# Mutating a minibinder against a DUF1659 protein

The target is a DUF1659 domain-containing protein from Bacillales.

Target sequence: MAQAILAQSTLRLVFETGVDVKGEPIFKSKTFTNLKKEATPDQMHQAAIALAALCVDPLTSVERNDRSEILG

Starting binder sequence: LSARERAKVKRQADEAGKVPASKQKGAIDHDDYSDEEIEALLLLVALRRGDTRTIGPIMAVFSDELMTRLMRDARALQ

A model of the two together, with the target as the first chain:
């Protein structure tokens, strides 16, 4: 019998760090581990806003990534 | 976090302490740091200098064990 076991939850913040030679925006992301599996979108958004306020580049998106292992 | 990475984070936190509070917002360039370093740095700075609006949301989403350890380290860096 197969099971999905949540192995890791991460919060990914995507920043606009500049523009390339063609004038298109450059994006880079930073990942925060140890995200609670029960964290809500509102909680994650507020945390991301608070963390992004410490950085020089503007925040463009916030993503949650869950990695599960399939066992069985 | 390695000892070298902890020293780098401590140096940046010390540099942030030389900047007026109003100018520290948005001062950290995440491109200078790895994901592990930026995780420790941003959380440490937020806990050391943050107000309740900053600390509350961060503590709500990350594990209590991690946050307790970082808060202890933040006091030790004073």
């Amino acid at each position: 019998m197969a099971q999905a076991i949540l192995a890791q939850s991460t919060l990914r913040l995507v920043f606009e760090t500049g523009v390339d030679v063609k004038g298109e925006p450059i994006f880079k992301s930073k990942t925060f581990t140890n995200l609670k599996k029960e964290a809500t979108p509102d909680q994650m958004h507020q945390a991301a806003i608070a963390l992004a306020a410490l950085c020089v580049d503007p925040l463009t998106s916030v993503e949650r990534n869950d990695r599960s292992e399939i066992l069985g | 976090l390695s000892a070298r990475e902890r020293a780098k984070v401590k140096r940046q936190a010390d540099e942030a302490g030389k900047v007026p509070a109003s100018k520290q917002k948005g001062a950290i360039d995440h491109d200078d740091y790895s994901d592990e370093e930026i995780e420790a740095l941003l959380l440490l700075v937020a806990l050391r200098r943050g107000d309740t609006r900053t600390i509350g949301p961060i503590m709500a989403v990350f594990s209590d064990e991690l946050m307790t350890r970082l808060m202890r380290d933040a006091r030790a860096l004073q």

None of these binders has been made or tested; all structures and binding effects are computed.

## Mutant 1

Once Asp29Ile and Phe62Tyr are introduced into the binder, its predicted interaction with the target weakens. Originally, Asp29 rests against target Val56, and Phe62 against target Phe32, Thr33 and Leu35. The mutant cannot be placed reliably, so the cause is unclear, and the start remains the running best.

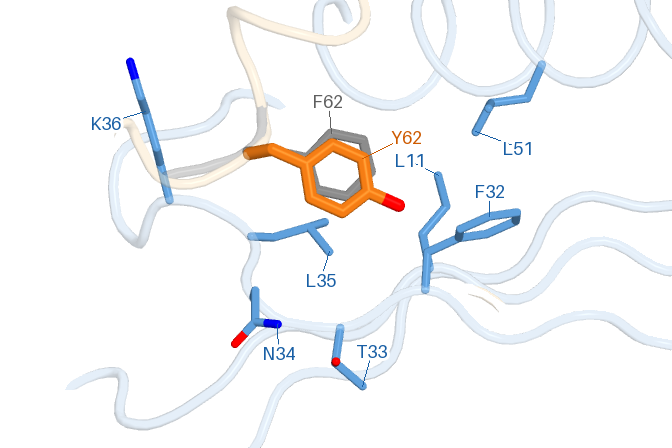
Phe62Tyr, old side chain gray and new orange, with target residues including Phe32 and Leu35 in blue. Here and below, any dashes link polar atoms that lie close in one sampled model; the text counts only contacts that most of the models share.

## Mutant 2

Here's the deal with Asp35Ala plus Leu43Arg: predicted binding is worse. Alanine cannot keep Asp35's salt bridge to target Lys30, while Leu43, also in binder helix 2, has no steady contact to lose. The new binding geometry is uncertain, and either mutation could be responsible.

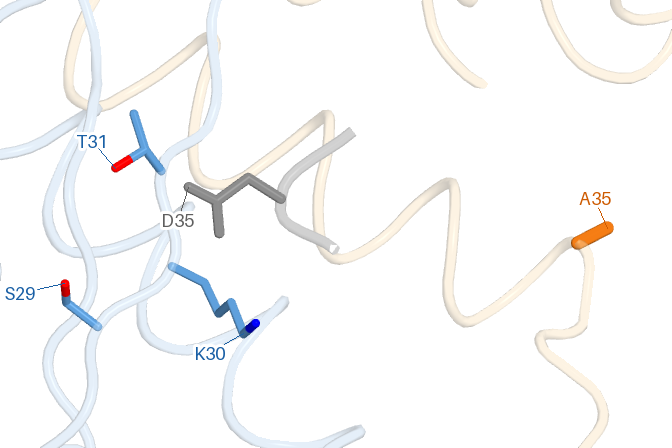
Asp35Ala, overlaid on the earlier pose beside target Lys30 and Thr31.

## Mutant 3

As for Ile38Val with Leu43Glu, the binder is expected to hold more loosely. Valine shortens a side chain that leans on target Lys30, and glutamate again puts charge at binder position 43. Either might hurt, but no dependable complex emerges to show how.

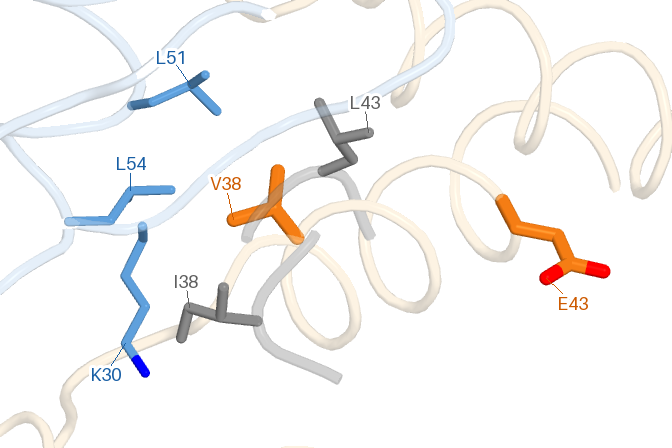
Ile38Val and Leu43Glu, overlaid on the earlier pose with target Lys30, Leu51 and Leu54.

## Mutant 4

With Pro57Lys and Ile58Leu in place, the predicted interaction strengthens. In binder helix 3, Lys57 keeps proline's contact with target Gln46, while Leu58 retains target Leu51 but leaves Ala50. Binder Met59 gains a backbone hydrogen bond to target Lys36. Removing proline may steady the helix, though neither mutation is tried alone. Both carry forward.

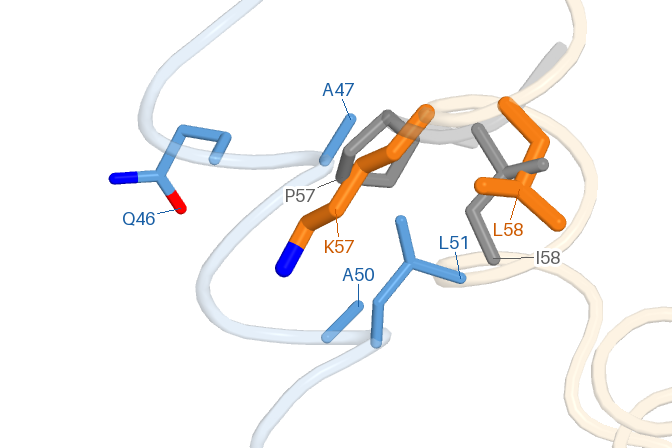
Pro57Lys and Ile58Leu beside target Gln46, Ala50 and Leu51.

## Mutant 5

The His30Leu and Val61Lys mutant is predicted to bind far worse than the running best, and its placement is unresolved. Leucine cannot make His30's side-chain hydrogen bond to target Asp57. Val61 nestles among target Leu35, Ala39, Gln43, Met44 and Ala47, a mostly nonpolar pocket probably ill suited to charged lysine.

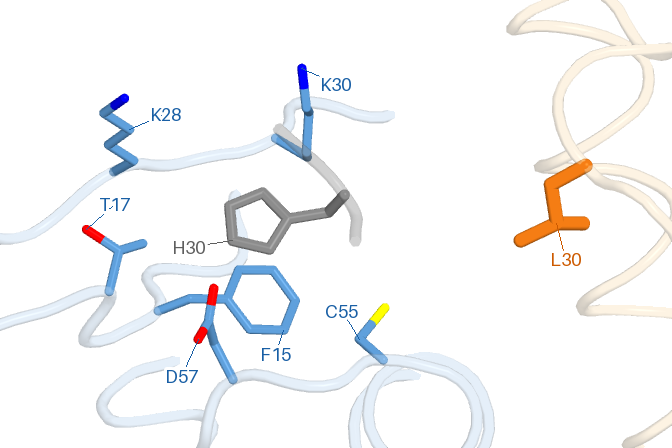
His30Leu, overlaid on the earlier pose near target Phe15, Lys30 and Asp57.

## Mutant 6

For Ser34Glu with Val61Tyr, modelled binding is far looser, with no trustworthy arrangement. Binder loop residue Ser34 only grazes target Lys30, so crowding of the Val61 pocket by a tyrosine ring seems the likelier cause.

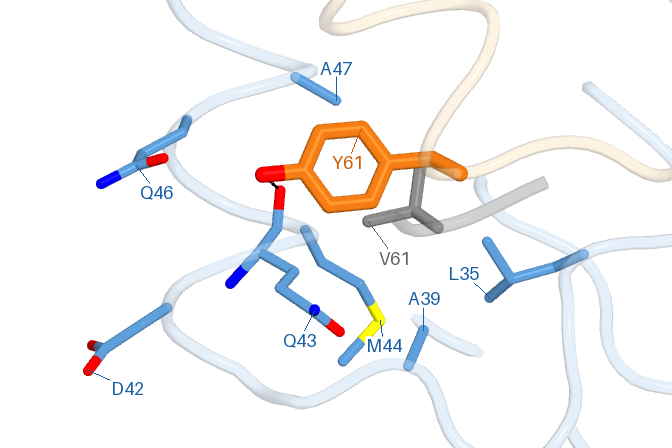
Val61Tyr among target Leu35, Ala39, Gln43, Met44 and Ala47.

## Mutant 7

After Asp31Asn and Phe62Tyr, predicted binding stays about the same. Asn31 gives up a salt bridge to target Lys28, and Tyr62 only brushes target Phe32, Asn34 and Lys36. New contacts, including binder Ile38 against target Leu51, may compensate. Neither mutation is kept.

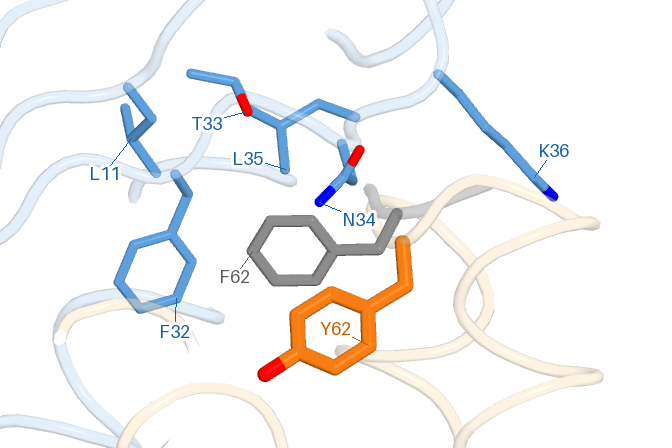
Phe62Tyr near target Phe32, Asn34 and Lys36.

## Mutant 8

The story with Asp29Val plus Val61Trp is far worse predicted binding. Valine removes a negative charge near target Asp57, but tryptophan probably overfills the pocket around binder position 61. Without a credible complex, that remains an inference.

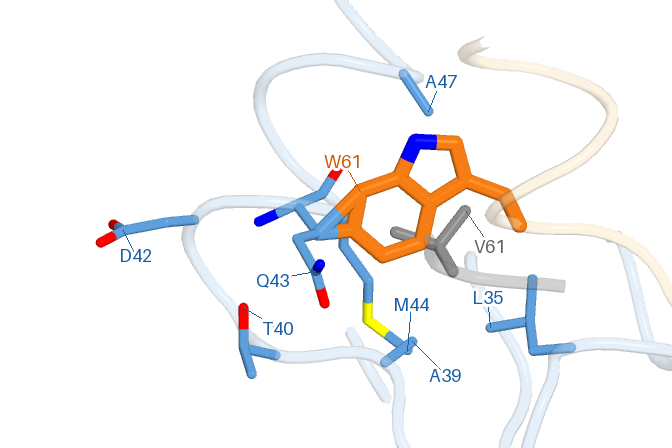
Val61Trp among target Leu35, Ala39, Met44 and Ala47.

## Mutant 9

Regarding Asp29Met, Val45Met and Phe62Glu, the computed hold is far looser and the geometry uncertain. The replaced residues touch target Val56, Leu54 and the Phe32/Leu35 patch, respectively. Burying glutamate against that oily patch is a plausible penalty.

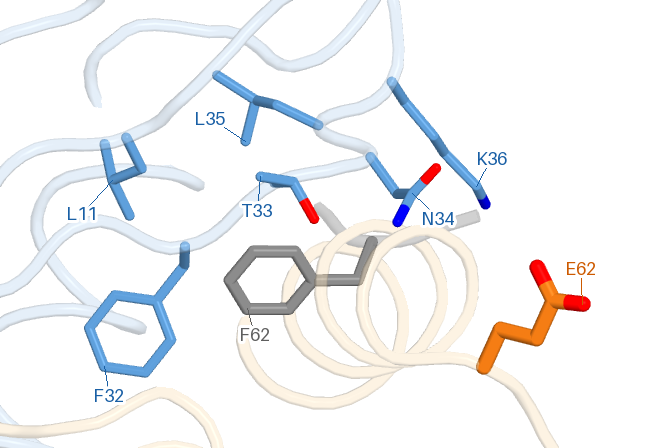
Phe62Glu, overlaid on the earlier pose near target Phe32 and Leu35.

## Mutant 10

Once Asp29His, Asp35Glu and Met59Ala are introduced, the predicted interaction strengthens greatly. His29 still lies against target Val56 but removes the like charge near target Asp57. The longer Glu35 loses the salt bridge to target Lys30, yet reaches target Phe32 and hydrogen-bonds to the backbone of target Thr31. Ala59 preserves the backbone bond to target Lys36.

Reduced repulsion and longer reach may both help, but the credit cannot be divided. All three mutations join the running best.

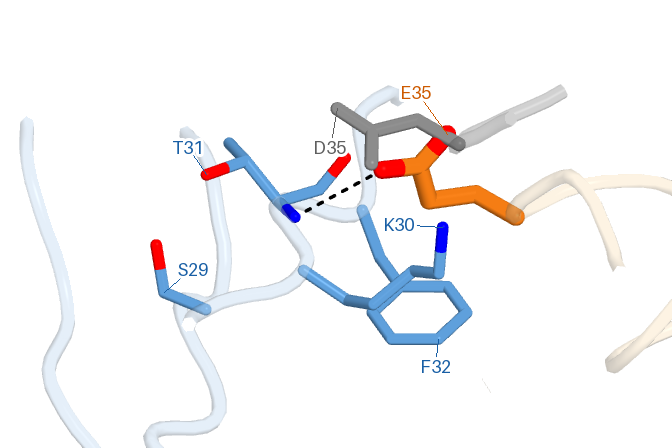
Asp35Glu beside target Lys30, Thr31 and Phe32.

## Mutant 11

The Lys23Glu, His29Asn and Lys57Arg mutant is expected to bind about the same. Binder position 23 makes no lasting contact either way, Asn29 eases away from target Val56, and Arg57 adds a hydrogen bond to target Gln46. Small gains and losses may cancel; the running best stands.

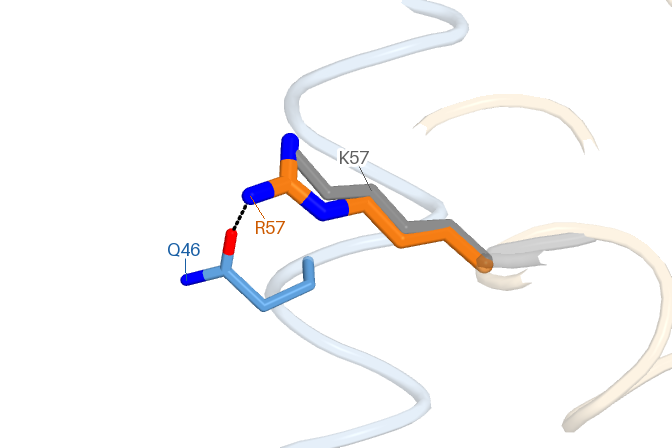
Lys57Arg beside target Gln46.

## Mutant 12

As for His30Ile, Ile38Leu and Ala59Asp, predicted binding is looser. All three positions keep their target partners, so their own contacts explain little. Elsewhere, binder Leu58 and Phe62 both lose target Leu51, suggesting a poorer hydrophobic fit.

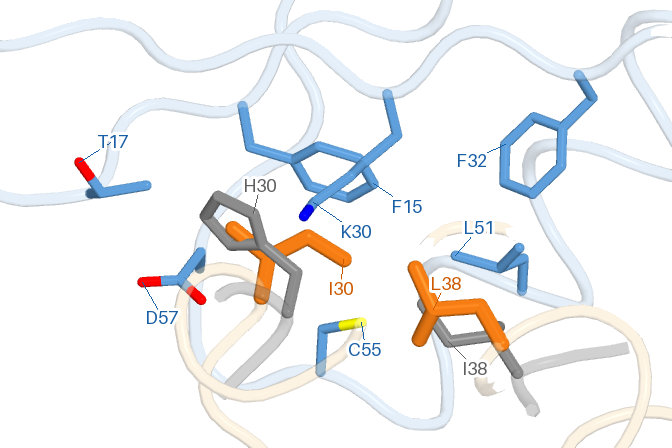
His30Ile and Ile38Leu near target Phe15, Lys30, Phe32 and Asp57.

## Mutant 13

With Ile28Arg, His30Trp and Leu41Trp, the modelled interaction weakens sharply. Arg28 loses isoleucine's packing against target Leu54 and Cys55, and backbone bonds from binder residues 27 and 28 to target Leu54 vanish. Trp30 reaches more hydrophobic surface and Trp41 retains target Leu54, apparently without making up for the loosened loop.

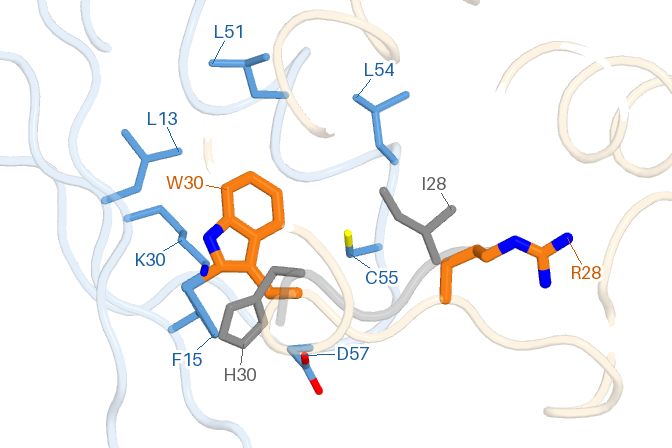
His30Trp and Ile28Arg near target Phe15, Leu54 and Cys55.

## Mutant 14

Here's the deal with Asp31Tyr, Glu35Thr and Ala60Glu: predicted binding is about the same. Tyr31 trades the salt bridge with target Lys28 for contact with target Thr17. Thr35 loses target Thr31 but keeps Lys30 and Phe32, while Glu60 still meets target Gln43. The lost polar bonds appear replaceable, but nothing carries forward.

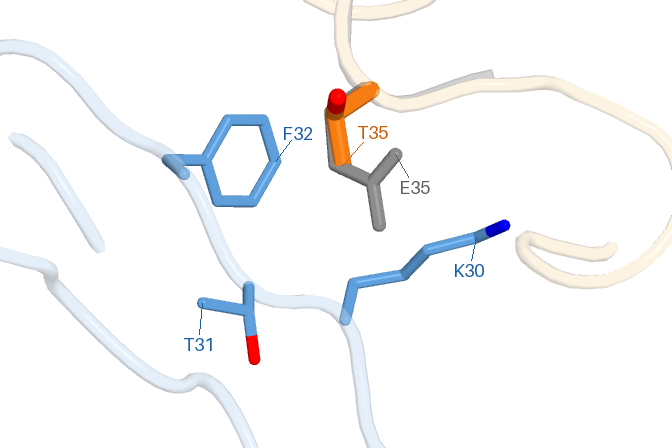
Glu35Thr beside target Lys30, Thr31 and Phe32.

## Mutant 15

For Ile38Arg, Glu39Arg and Phe62Glu, expected binding is far looser, with no settled placement. All three original residues touch target Phe32. Replacing two hydrophobic ones with charges probably spoils that patch, and Arg38 may also repel target Lys30.

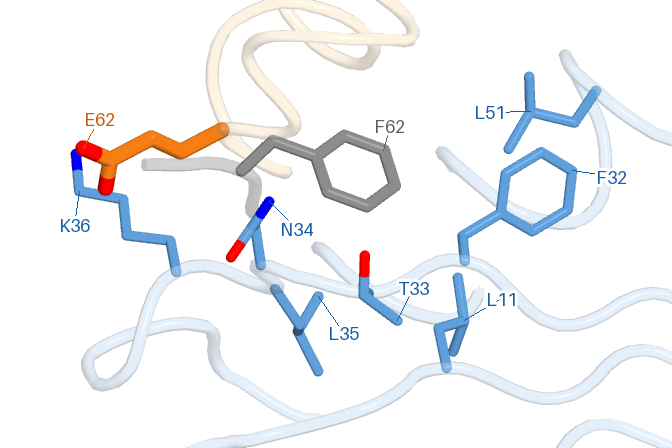
Phe62Glu near target Phe32, Leu35 and Leu51.

## Mutant 16

After Leu42Ile and Ser63Asn, the predicted interaction persists essentially unaltered. Ile42 keeps target Leu51 and Leu54 but loses Ala50. Asn63 adds packing and a side-chain hydrogen bond to its backbone pairing with target Asn34. The extra contacts bring no clear net benefit, and neither mutation is kept.

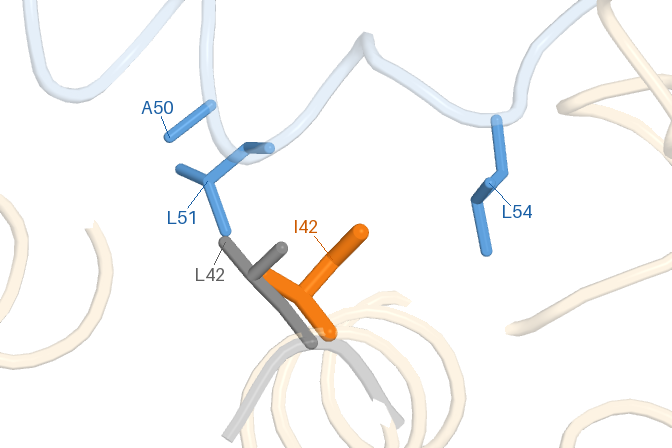
Leu42Ile beside target Ala50, Leu51 and Leu54.

## Mutant 17

The His30Phe, Glu35Ser and Glu39Val mutant is computed to bind about as well as the running best, which stays. Phe30 keeps target Phe15 and Lys30 while exchanging Asp57 for Leu54 and Cys55. Ser35 and Val39 both touch only target Phe32. A flat ring may be an adequate substitute for histidine.

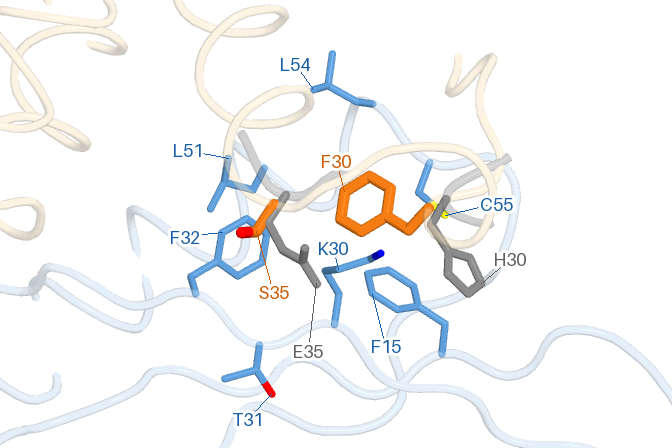
His30Phe and Glu35Ser near target Phe15, Lys30 and Phe32.

## Mutant 18

Regarding Lys25Gln, Glu39Asp and Leu66Val, predicted binding is far looser. Beforehand, Lys25 skims target Ala53, Glu39 meets target Phe32, and Leu66 meets target Asn34. Shorter side chains might lose reach, but valine at 39 is tolerated in mutant 17. With no reliable structure, the large drop goes unexplained.

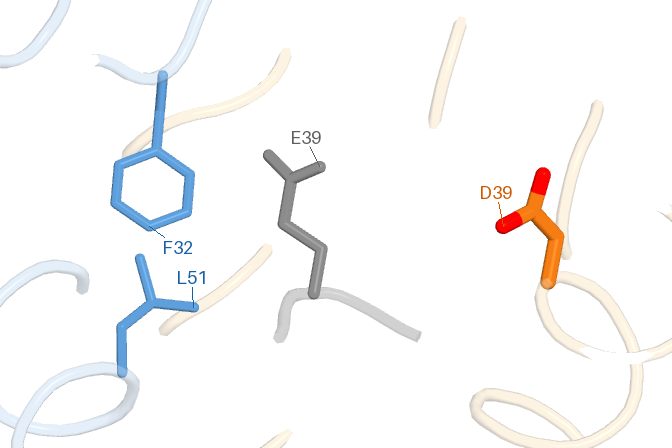
Glu39Asp, overlaid on the earlier pose near target Phe32 and Leu51.

## Mutant 19

Once His29Trp, His30Val and Asp64Gln are introduced, the predicted interaction weakens greatly. Trp29 and Val30 keep their target partners, whereas Gln64, in binder helix 4, loses the salt bridge to target Lys36. That loss may matter, as may removing the ring at binder position 30.

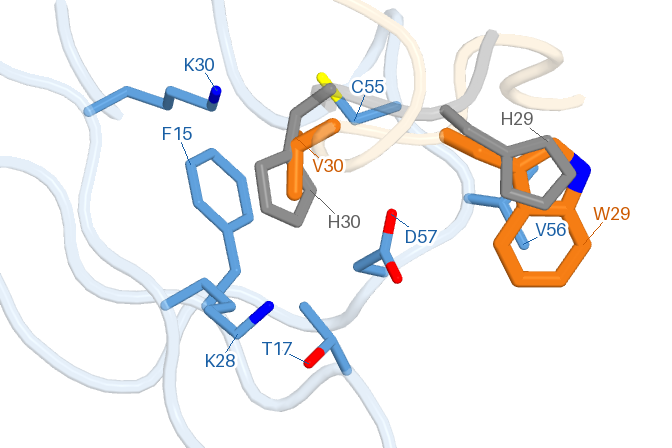
His30Val and His29Trp near target Phe15, Val56 and Asp57.

## What this target wants

The overall best is mutant 10, predicted to bind far better than the start. It carries Asp29His, Asp35Glu, Pro57Lys, Ile58Leu and Met59Ala.

Final sequence: LSARERAKVKRQADEAGKVPASKQKGAIHHDDYSEEEIEALLLLVALRRGDTRTIGKLAAVFSDELMTRLMRDARALQ

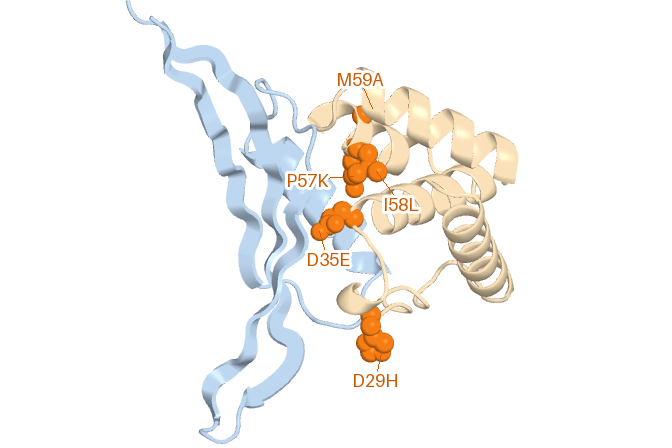
The final complex, target pale blue and binder pale orange, with side chains changed from the start as orange spheres.

The predictions favor a hydrophobic center, though grouped mutations make each preference an inference. Binder position 61 suits a small nonpolar residue such as valine, and 62 an aromatic ring. Aliphatic residues at binder positions 28, 38, 42 and 58 cover target Phe32, Leu51 and Leu54. Backbone hydrogen bonds from binder residues 26–28, 61 and 63 secure the edges.

Around that center, the predictions favor a binder with histidine or phenylalanine at 30, histidine or asparagine at 29 near target Asp57, lysine or arginine at 57, and Asp64 facing target Lys36. Binder positions 31 and 35 are more permissive.

They disfavor bulk or charge at binder position 61, glutamate at 62, arginine at 28 or 38, aliphatic residues at 30 and, tentatively, charge at 43.